Side-chain swaps in a nanobody modelled against a T9SS type A sorting domain

The target was the T9SS type A sorting domain-containing protein of an Ignavibacteriales bacterium.

Target sequence: MFNSSTIIEYALLKEGVVTLNLYDITGRLVKQLVNEQKPMGRHKTTIESGNLASGVYIYSLRVDDININKKLVILK

Starting nanobody, numbered sequentially along the chain: QVQLVESGGGLVQSGDSLRLSCTASGRFFRFVLMGWYRQAPGKRRELVADITGGGSTNYADSVKGRFTISRDNTKDTVYLQMNSLKPEDTAVYYCNALSFEDLKTYWGKGTQVTVSS

Modelled complex:
């Protein structure tokens, strides 16, 4: 069985509630990776691909009104 | 170009209900996520509720049980039913939408909700 992972790193300028969600191309929530208060500083979150089908995903990082969205391609 | 237009805000009494709506217009029709944020004077803008294209909902703890988010994908419209309003719900409410096609997050201009005691 082949497994891979993707590391998402982000930095907070002040403490805040962080939401990091993974969506598929249809807009369905596939996985909520982070939903908790985080202190100021650098943070890392790992997306494990073992339970994910090959394809294109979007991850969305939200802190207060800041929203960062990126495409994630999983190949197996 | 995507534009988000909010409506339904106003001045109400404590305990009243309001229903906000927000319609997206333009040629981008697949919104991964639509929702509502609010900002009270002197406070940070905070998430109130959001809903995915698949219908999964998320609510801030402060509004659970009182607010209900829903979505009409055929009209690209998101609704926020706000029941049992409290003075602390007073804020400008902003519609928000994440487009799959361009990965951009769009914001409306906001609608004022004022709850007097």
């Amino acid at each position: 069985m082949f497994n891979s992972s993707t590391i998402i790193e982000y930095a907070l300028l002040k403490e805040g509630v962080v939401t990091l969600n993974l969506y598929d191309i249809t807009g369905r929530l596939v996985k909520q990776l982070v939903n908790e208060q985080k202190p100021m500083g650098r943070h890392k979150t790992t997306i494990e691909s073992g339970n994910l089908a090959s394809g294109v995903y979007i991850y969305s990082l939200r802190v207060d009104d800041i929203n960062i969205n990126k495409k994630l391609v999983i190949l197996k | 170009q995507v534009q988000l237009v909010e409506s339904g805000g106003g001045l109400v009494q404590s305990g009243d209900s309001l229903r906000l709506s927000c319609t997206a217009s333009g040629r981008f029709f697949r919104f991964v996520l639509m929702g509502w944020y609010r900002q009270a004077p002197g406070k940070r803008r905070e998430l109130v509720a959001d809903i995915t294209g698949g219908g999964s909902t998320n609510y801030a703890d402060s509004v659970k049980g009182r607010f209900t988010i829903s979505r009409d994908n055929t009209k690209d419209t998101v609704y926020l039913q706000m029941n049992s309003l409290k003075p602390e719900d007073t804020a400008v409410y902003y519609c928000n939408a994440l487009s799959f096609e361009d990965l951009k997050t769009y914001w409306g201009k906001g609608t004022q909700v004022t709850v007097s005691s």

The structures and the effect of each sequence change were computed rather than measured.

The first step, D50W in the binder's CDR2, was a predicted setback. Neither the starting design nor the variant could be placed reliably on the target, so the loss could not be traced to any contact. The starting sequence remained the working design.

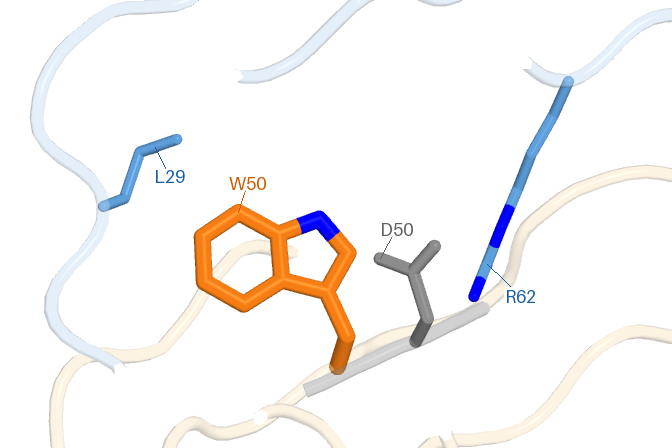
D50W near target Leu29 and Arg62, with the old side chain in gray, the new one in orange and target residues in blue. Each close-up shows one of several predicted models, with close polar atoms joined by dashes; the text goes by what most predictions agree on, which may be fewer bonds.

With D50F, the binder's hold was predicted to loosen. This smaller aromatic ring also left the binding mode unresolved, giving no structural explanation, and Asp50 was retained.

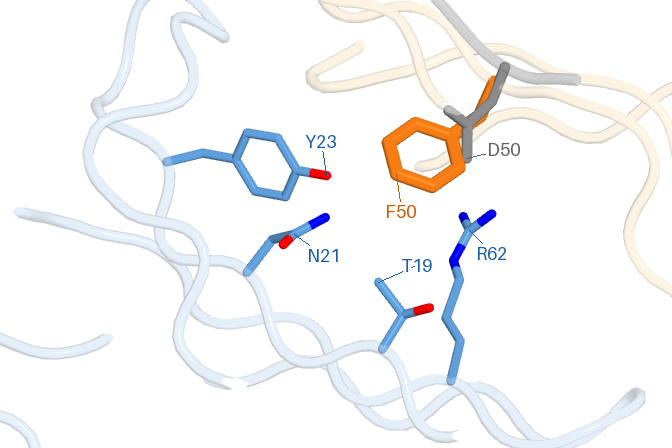
D50F with target Thr19, Asn21, Tyr23 and Arg62.

Predicted binding went up with L33V/L98W, which paired swaps in CDR1 and CDR3. A defined complex emerged where there had been none. The binder's Trp98 lay against Tyr23, Ile58, Ser60 and Asn69 on the target's strands and hydrogen-bonded to target Asn67, while binder Val33 also met Tyr23. Tryptophan offers a broad, flat ring and a hydrogen-bond donor, which plausibly suited this mix of nonpolar and polar side chains. The gain could not be divided between the two swaps, and both entered the working design.

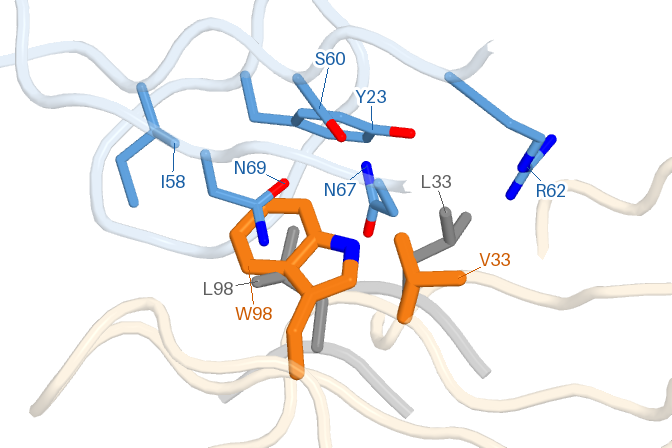
L33V/L98W with target Tyr23, Ile58, Ser60, Arg62, Asn67 and Asn69.

Versus the working design, V32I in CDR1 was predicted to bind better. Valine had reached only target Tyr23, whereas isoleucine also touched target Gly27 and Ile58. The binder's Phe100 gained contact with target Lys71 as well. One added carbon probably filled spare room between the target's strands and the adjoining loop while preserving valine's branching near the backbone. The swap was carried forward.

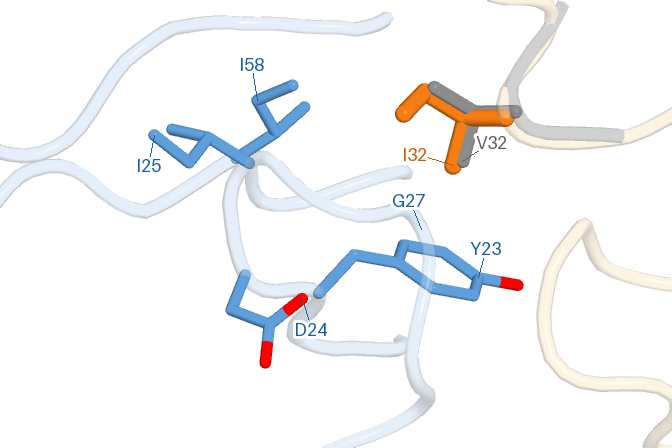
V32I with target Tyr23, Asp24, Ile25, Gly27 and Ile58.

The T52A variant, altered in CDR2, appeared in the prediction to bind more strongly than the working design. Alanine kept threonine's contact with target Tyr23. Nearby, binder Gly54 formed a backbone-to-backbone hydrogen bond with target Gly27, and binder Ser56 settled against target Leu29, although the salt bridge from binder Asp50 to target Arg62 was lost. The smaller side chain may have let CDR2 sit closer to the target loop. Ala52 joined the working design.

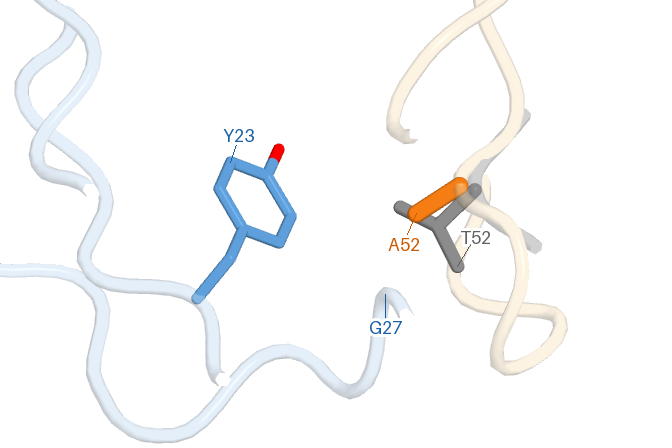
T52A with target Tyr23 and Gly27.

D50G/S56A, both in CDR2, made a much looser binder in the model. Asp50 had only grazed target Arg62, and glycine made no lasting contact. Ala56 kept just a trace of serine's contact with target Leu29. A new backbone hydrogen bond from binder Gly53 to target Gly27 did not compensate. Lost side-chain contact or added flexibility from glycine could have been responsible, but the swaps were not tested separately, and neither was kept.

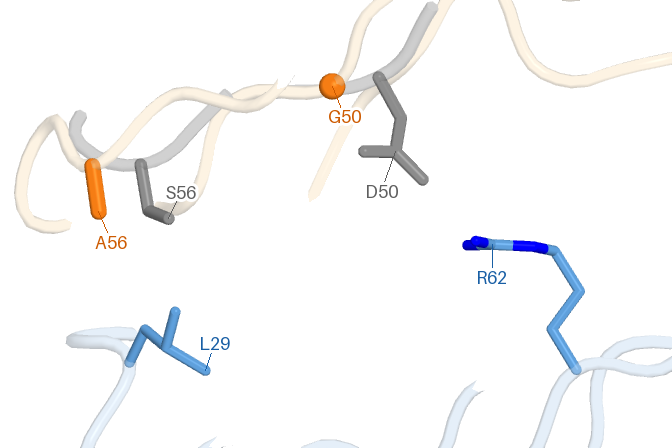
D50G/S56A with target Leu29 and Arg62.

R30I in CDR1 was a large predicted setback. Arginine had made only glancing contact with target Ile25, and isoleucine did not engage the target, despite being hydrophobic like that neighbor. The salt bridge between binder Asp50 and target Arg62 returned without rescuing the variant. These small contact changes did not explain so large a loss, and Arg30 stayed.

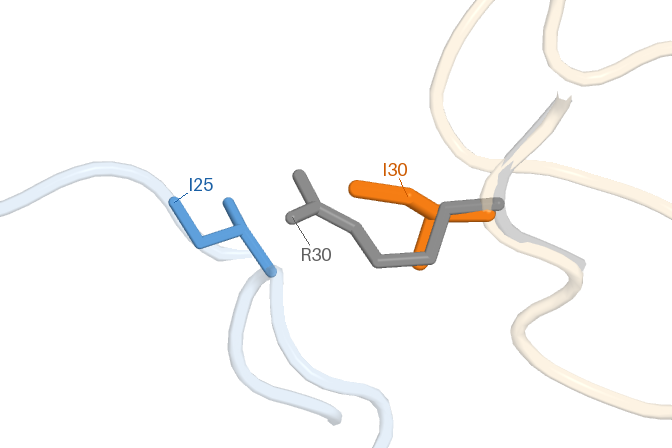
R30I with target Ile25.

Once L103N was present in CDR3, the predicted hold loosened sharply. Leucine had rested against target Ile58, Asn69 and Lys70, with a backbone hydrogen bond to Asn69. Asparagine only brushed Asn69. Binder Phe100 gained a backbone hydrogen bond to target Lys71, but binder Ile32 and Val33 both lost target Tyr23, and Ile32 also lost target Gly27. A polar amide was probably a poor cover for this partly hydrophobic patch, and the disturbance reached as far as CDR1. Leu103 was retained.

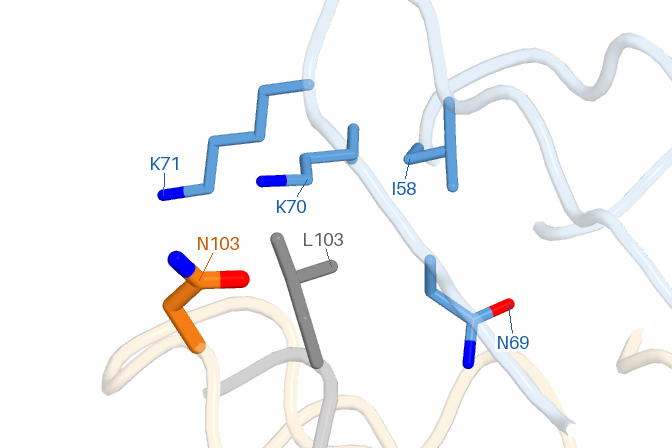
L103N with target Ile58, Asn69, Lys70 and Lys71.

Predicted binding fell steeply with I32Y. Isoleucine had been seated against target Tyr23 and Gly27, whereas tyrosine found no stable partner. Elsewhere, binder Phe31 met target Thr26, and binder Arg44 contacted target Asp64 and hydrogen-bonded to the backbone of target Glu15. Meanwhile the framework residues Tyr37 and Arg45 let go of target Asp65, and the CDR2 bond from Gly54 to target Gly27 disappeared. The ring was probably too bulky for the site and shifted the whole binder. The swap was discarded.

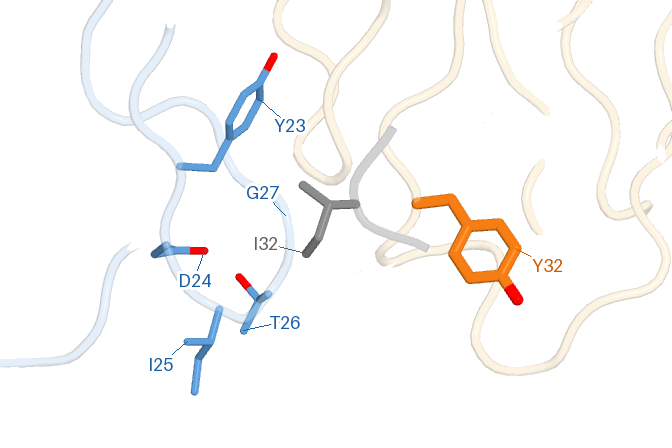
I32Y with target residues Tyr23 through Gly27.

Against the working design, I32S was predicted to bind far worse. The contacts of isoleucine with target Tyr23 and Gly27 gave way to a complex with no dependable arrangement. Serine is small and polar, and presumably left this space underfilled. Taken with valine and tyrosine, the result suggested a need for a nonpolar side chain of intermediate size, and Ile32 stayed.

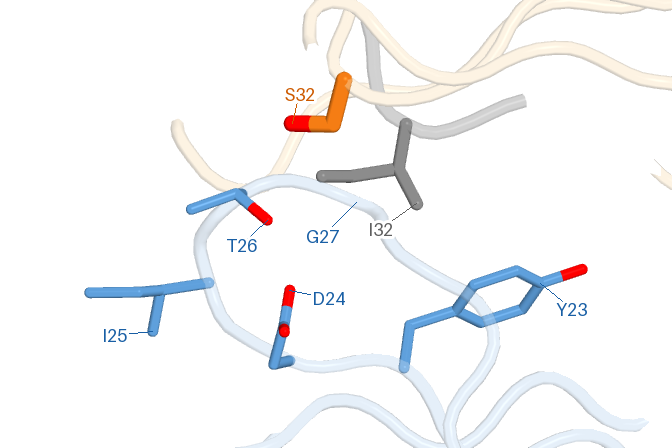
I32S with target residues Tyr23 through Gly27.

The I32L/G54D variant seemed, by computation, to bind much less strongly than the working design. Both positions had faced target Gly27, Ile32 through side-chain contact and Gly54 through its backbone, and after the swaps the binder could not be positioned with confidence. Leucine branches farther from the backbone than isoleucine, while aspartate adds bulk and charge where the two chains came close. Either could have spoiled the fit, and the pair was dropped.

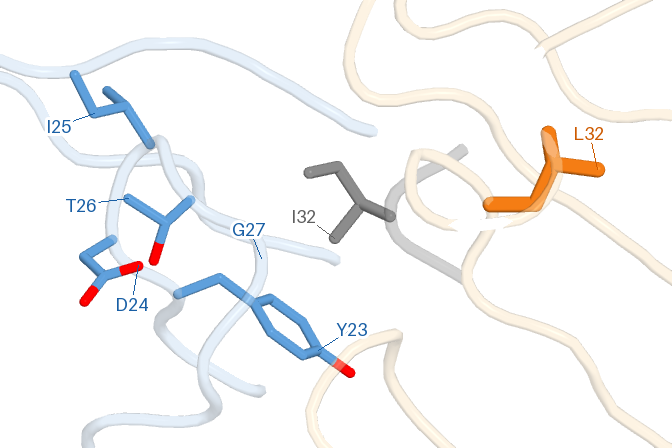
The I32L swap with target residues Tyr23 through Gly27.

F100E in CDR3 yielded a looser binder in the prediction. Phenylalanine had covered target Ile25, Val56, Ile58 and Lys71. Glutamate formed a salt bridge with Lys71 but gave up the hydrophobic residues. An exposed charge pair was apparently worth less than burying that nonpolar surface, so Phe100 was kept.

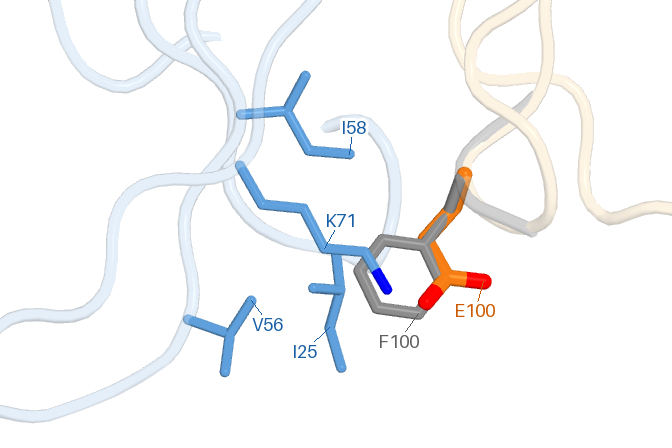
F100E with target Ile25, Val56, Ile58 and Lys71.

W98F in CDR3 amounted to a major predicted setback. Tryptophan had spanned target Tyr23, Ile58, Ser60 and Asn69 and hydrogen-bonded to target Asn67. With phenylalanine, no trustworthy binding mode remained. Aromatic character alone appeared insufficient, perhaps because the single ring covers less area and has no donor group. The working design was unchanged.

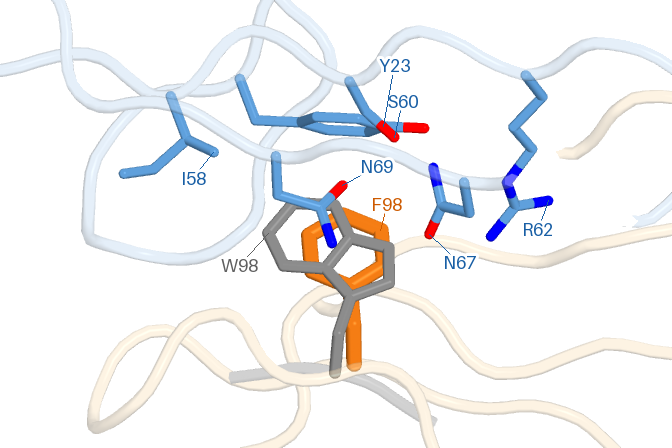
W98F with target Tyr23, Ile58, Ser60, Arg62, Asn67 and Asn69.

With F28K in CDR1, the binder's hold was predicted to tighten. Neither phenylalanine nor lysine made persistent contact with the target, so the contacts did not account for the gain. Lysine may suit an exposed position better or alter the shape of the loop, but this was conjecture. Lys28 entered the working design.

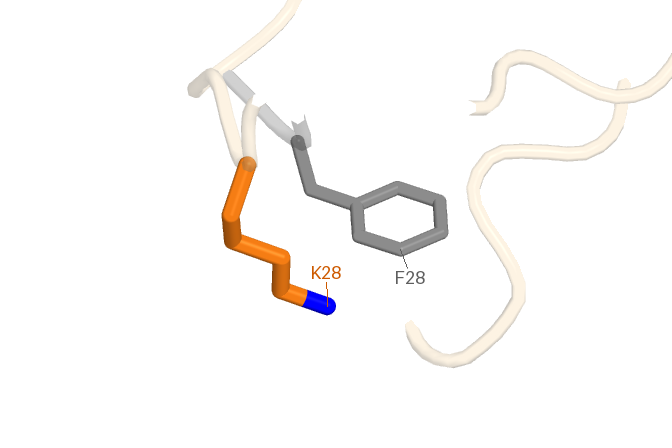
F28K, with no target residue close enough to be drawn.

Predicted binding went far down with W98L, which restored the starting residue in CDR3. Tryptophan's broad contact with the target strands and its bond to target Asn67 were replaced by an undefined binding mode. Because binder Val33 was still present, this step indicated that the interface depended on tryptophan itself, although it did not show what L33V had contributed. Trp98 was retained.

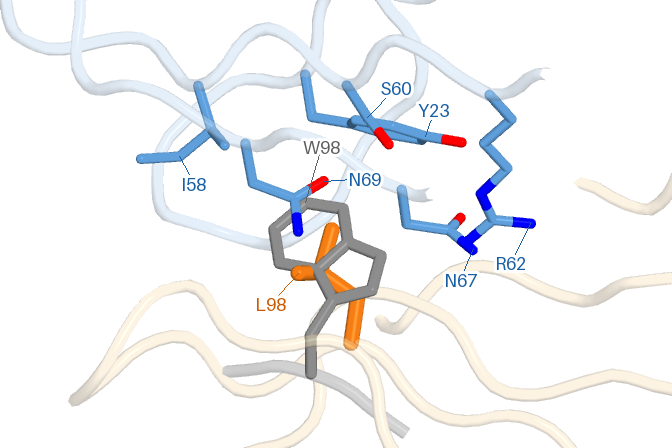
W98L with target Tyr23, Ile58, Ser60, Arg62, Asn67 and Asn69.

Compared with the working design, R30N in CDR1 was predicted to bind about equally well. Asparagine exchanged arginine's faint contact with target Ile25 for a hydrogen bond to that residue's backbone. Since asparagine was tolerated and isoleucine was not, this peripheral position seemed to favor a polar side chain without requiring a positive charge. The swap brought no clear gain and was not adopted.

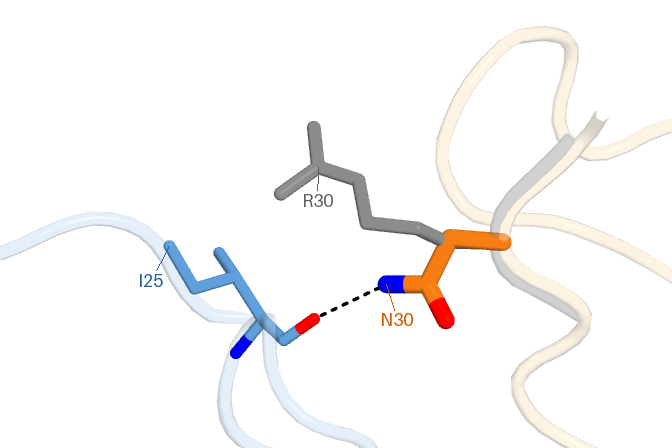
R30N with target Ile25.

The V33S variant, also in CDR1, was modelled as binding much less strongly than the working design. Valine had leaned on target Tyr23, and serine lost that contact. A backbone hydrogen bond from binder Gly53 to target Gly27 appeared but did not offset the loss. The tyrosine ring probably needed a nonpolar partner here, and Val33 stayed.

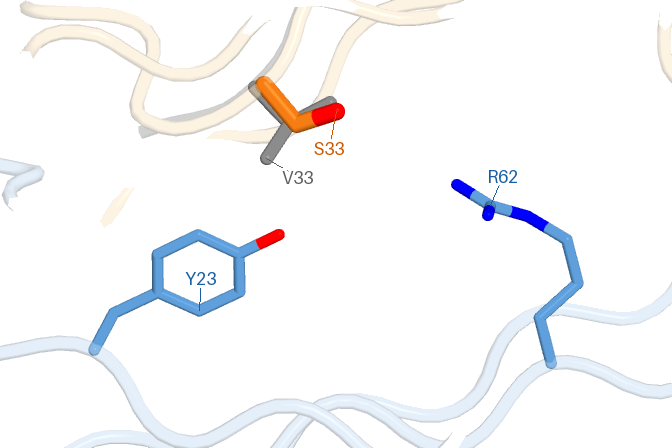
V33S with target Tyr23 and Arg62.

W98H was expected to make the binder far looser. Histidine contacted target Asn67 and Asn69 and hydrogen-bonded to the latter, but it did not reach target Tyr23, Ile58 or Ser60 as tryptophan had. Binder Tyr37 gained a hydrogen bond to target Asn67, while binder Ile32 lost target Gly27 and binder Phe100 lost target Lys71. The small ring thus served only the polar side of the site. Together with phenylalanine and leucine, it suggested that the full breadth of the indole mattered, and the swap was rejected.

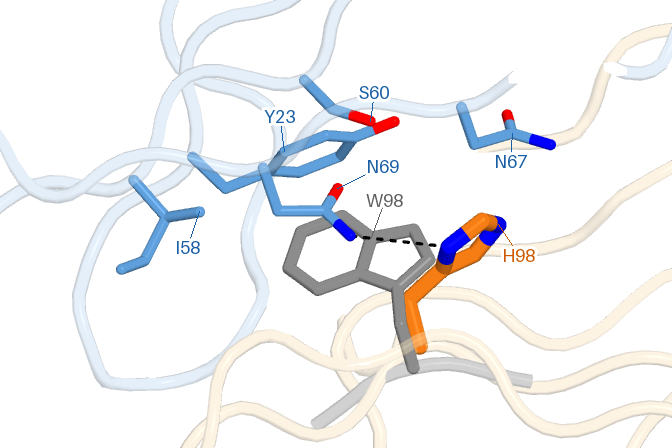
W98H with target Tyr23, Ile58, Ser60, Asn67 and Asn69.

I32F/F100L, in CDR1 and CDR3, was a large predicted setback. Ile32 had touched target Tyr23, Gly27 and Ile58, and Phe100 had covered target Ile25, Val56, Ile58 and Lys71. The variant had no reliable placement, even though both positions stayed hydrophobic. Crowding at position 32 would agree with the tyrosine result, but reduced coverage at position 100 could also have contributed. Neither swap was kept.

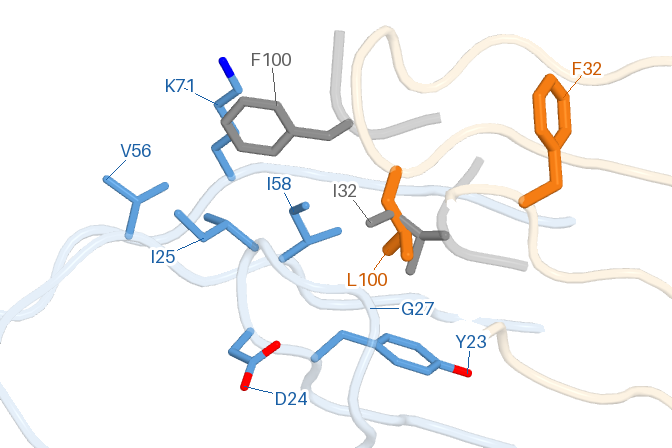
I32F/F100L with target Tyr23, Asp24, Ile25, Gly27, Val56, Ile58 and Lys71.

The best design overall carried F28K/V32I/L33V/T52A/L98W. It was predicted to bind far better than the starting nanobody, and its interface was modelled with confidence.

Final sequence: QVQLVESGGGLVQSGDSLRLSCTASGRKFRFIVMGWYRQAPGKRRELVADIAGGGSTNYADSVKGRFTISRDNTKDTVYLQMNSLKPEDTAVYYCNAWSFEDLKTYWGKGTQVTVSS

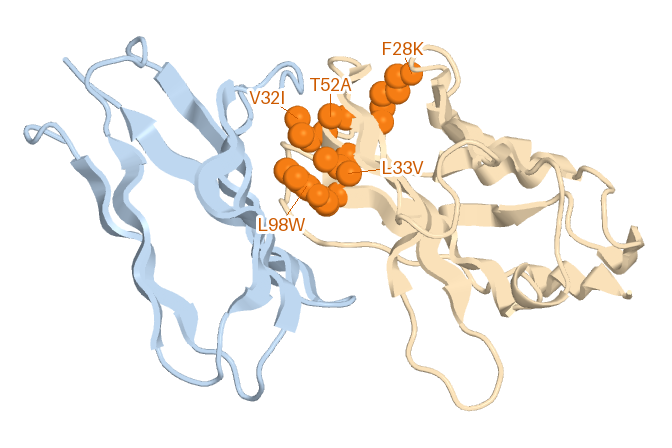
The whole final complex, with the target in pale blue, the binder in pale orange and side chains that differ from the start as orange spheres.

Overall, the predictions favored a binder that covered the target surface around Tyr23 and Ile58 with closely fitting hydrophobic side chains. In CDR3, this meant tryptophan at position 98, bridging those residues and hydrogen-bonding to target Asn67, phenylalanine at 100 over target Ile25, Val56 and Ile58, and leucine at 103 beside target Ile58, Asn69 and Lys70. In CDR1, they favored isoleucine at 32 and valine at 33 against target Tyr23, a polar residue at 30 and, for reasons the contacts left open, lysine at 28. In CDR2, alanine was preferred at 52, in a setting where binder Gly54 bonded to the backbone of target Gly27 and binder Ser56 met target Leu29.

Other contacts were present but never tested directly. Binder Thr105 hydrogen-bonded to the backbone of target Asn67, and the framework residues Tyr37, Arg45 and Trp107 gathered around target Asp65, with Arg45 forming a salt bridge. Binder Arg44 lay near the like-charged target Lys14, a possible liability.

The predictions disfavored smaller replacements for Trp98, an aromatic ring at position 32, isoleucine at 30, and polar residues at 32, 33, 100 or 103. Aromatics at 50 did not help the starting design. Above all, they argued against giving up well-fitted nonpolar contact for an isolated salt bridge or hydrogen bond.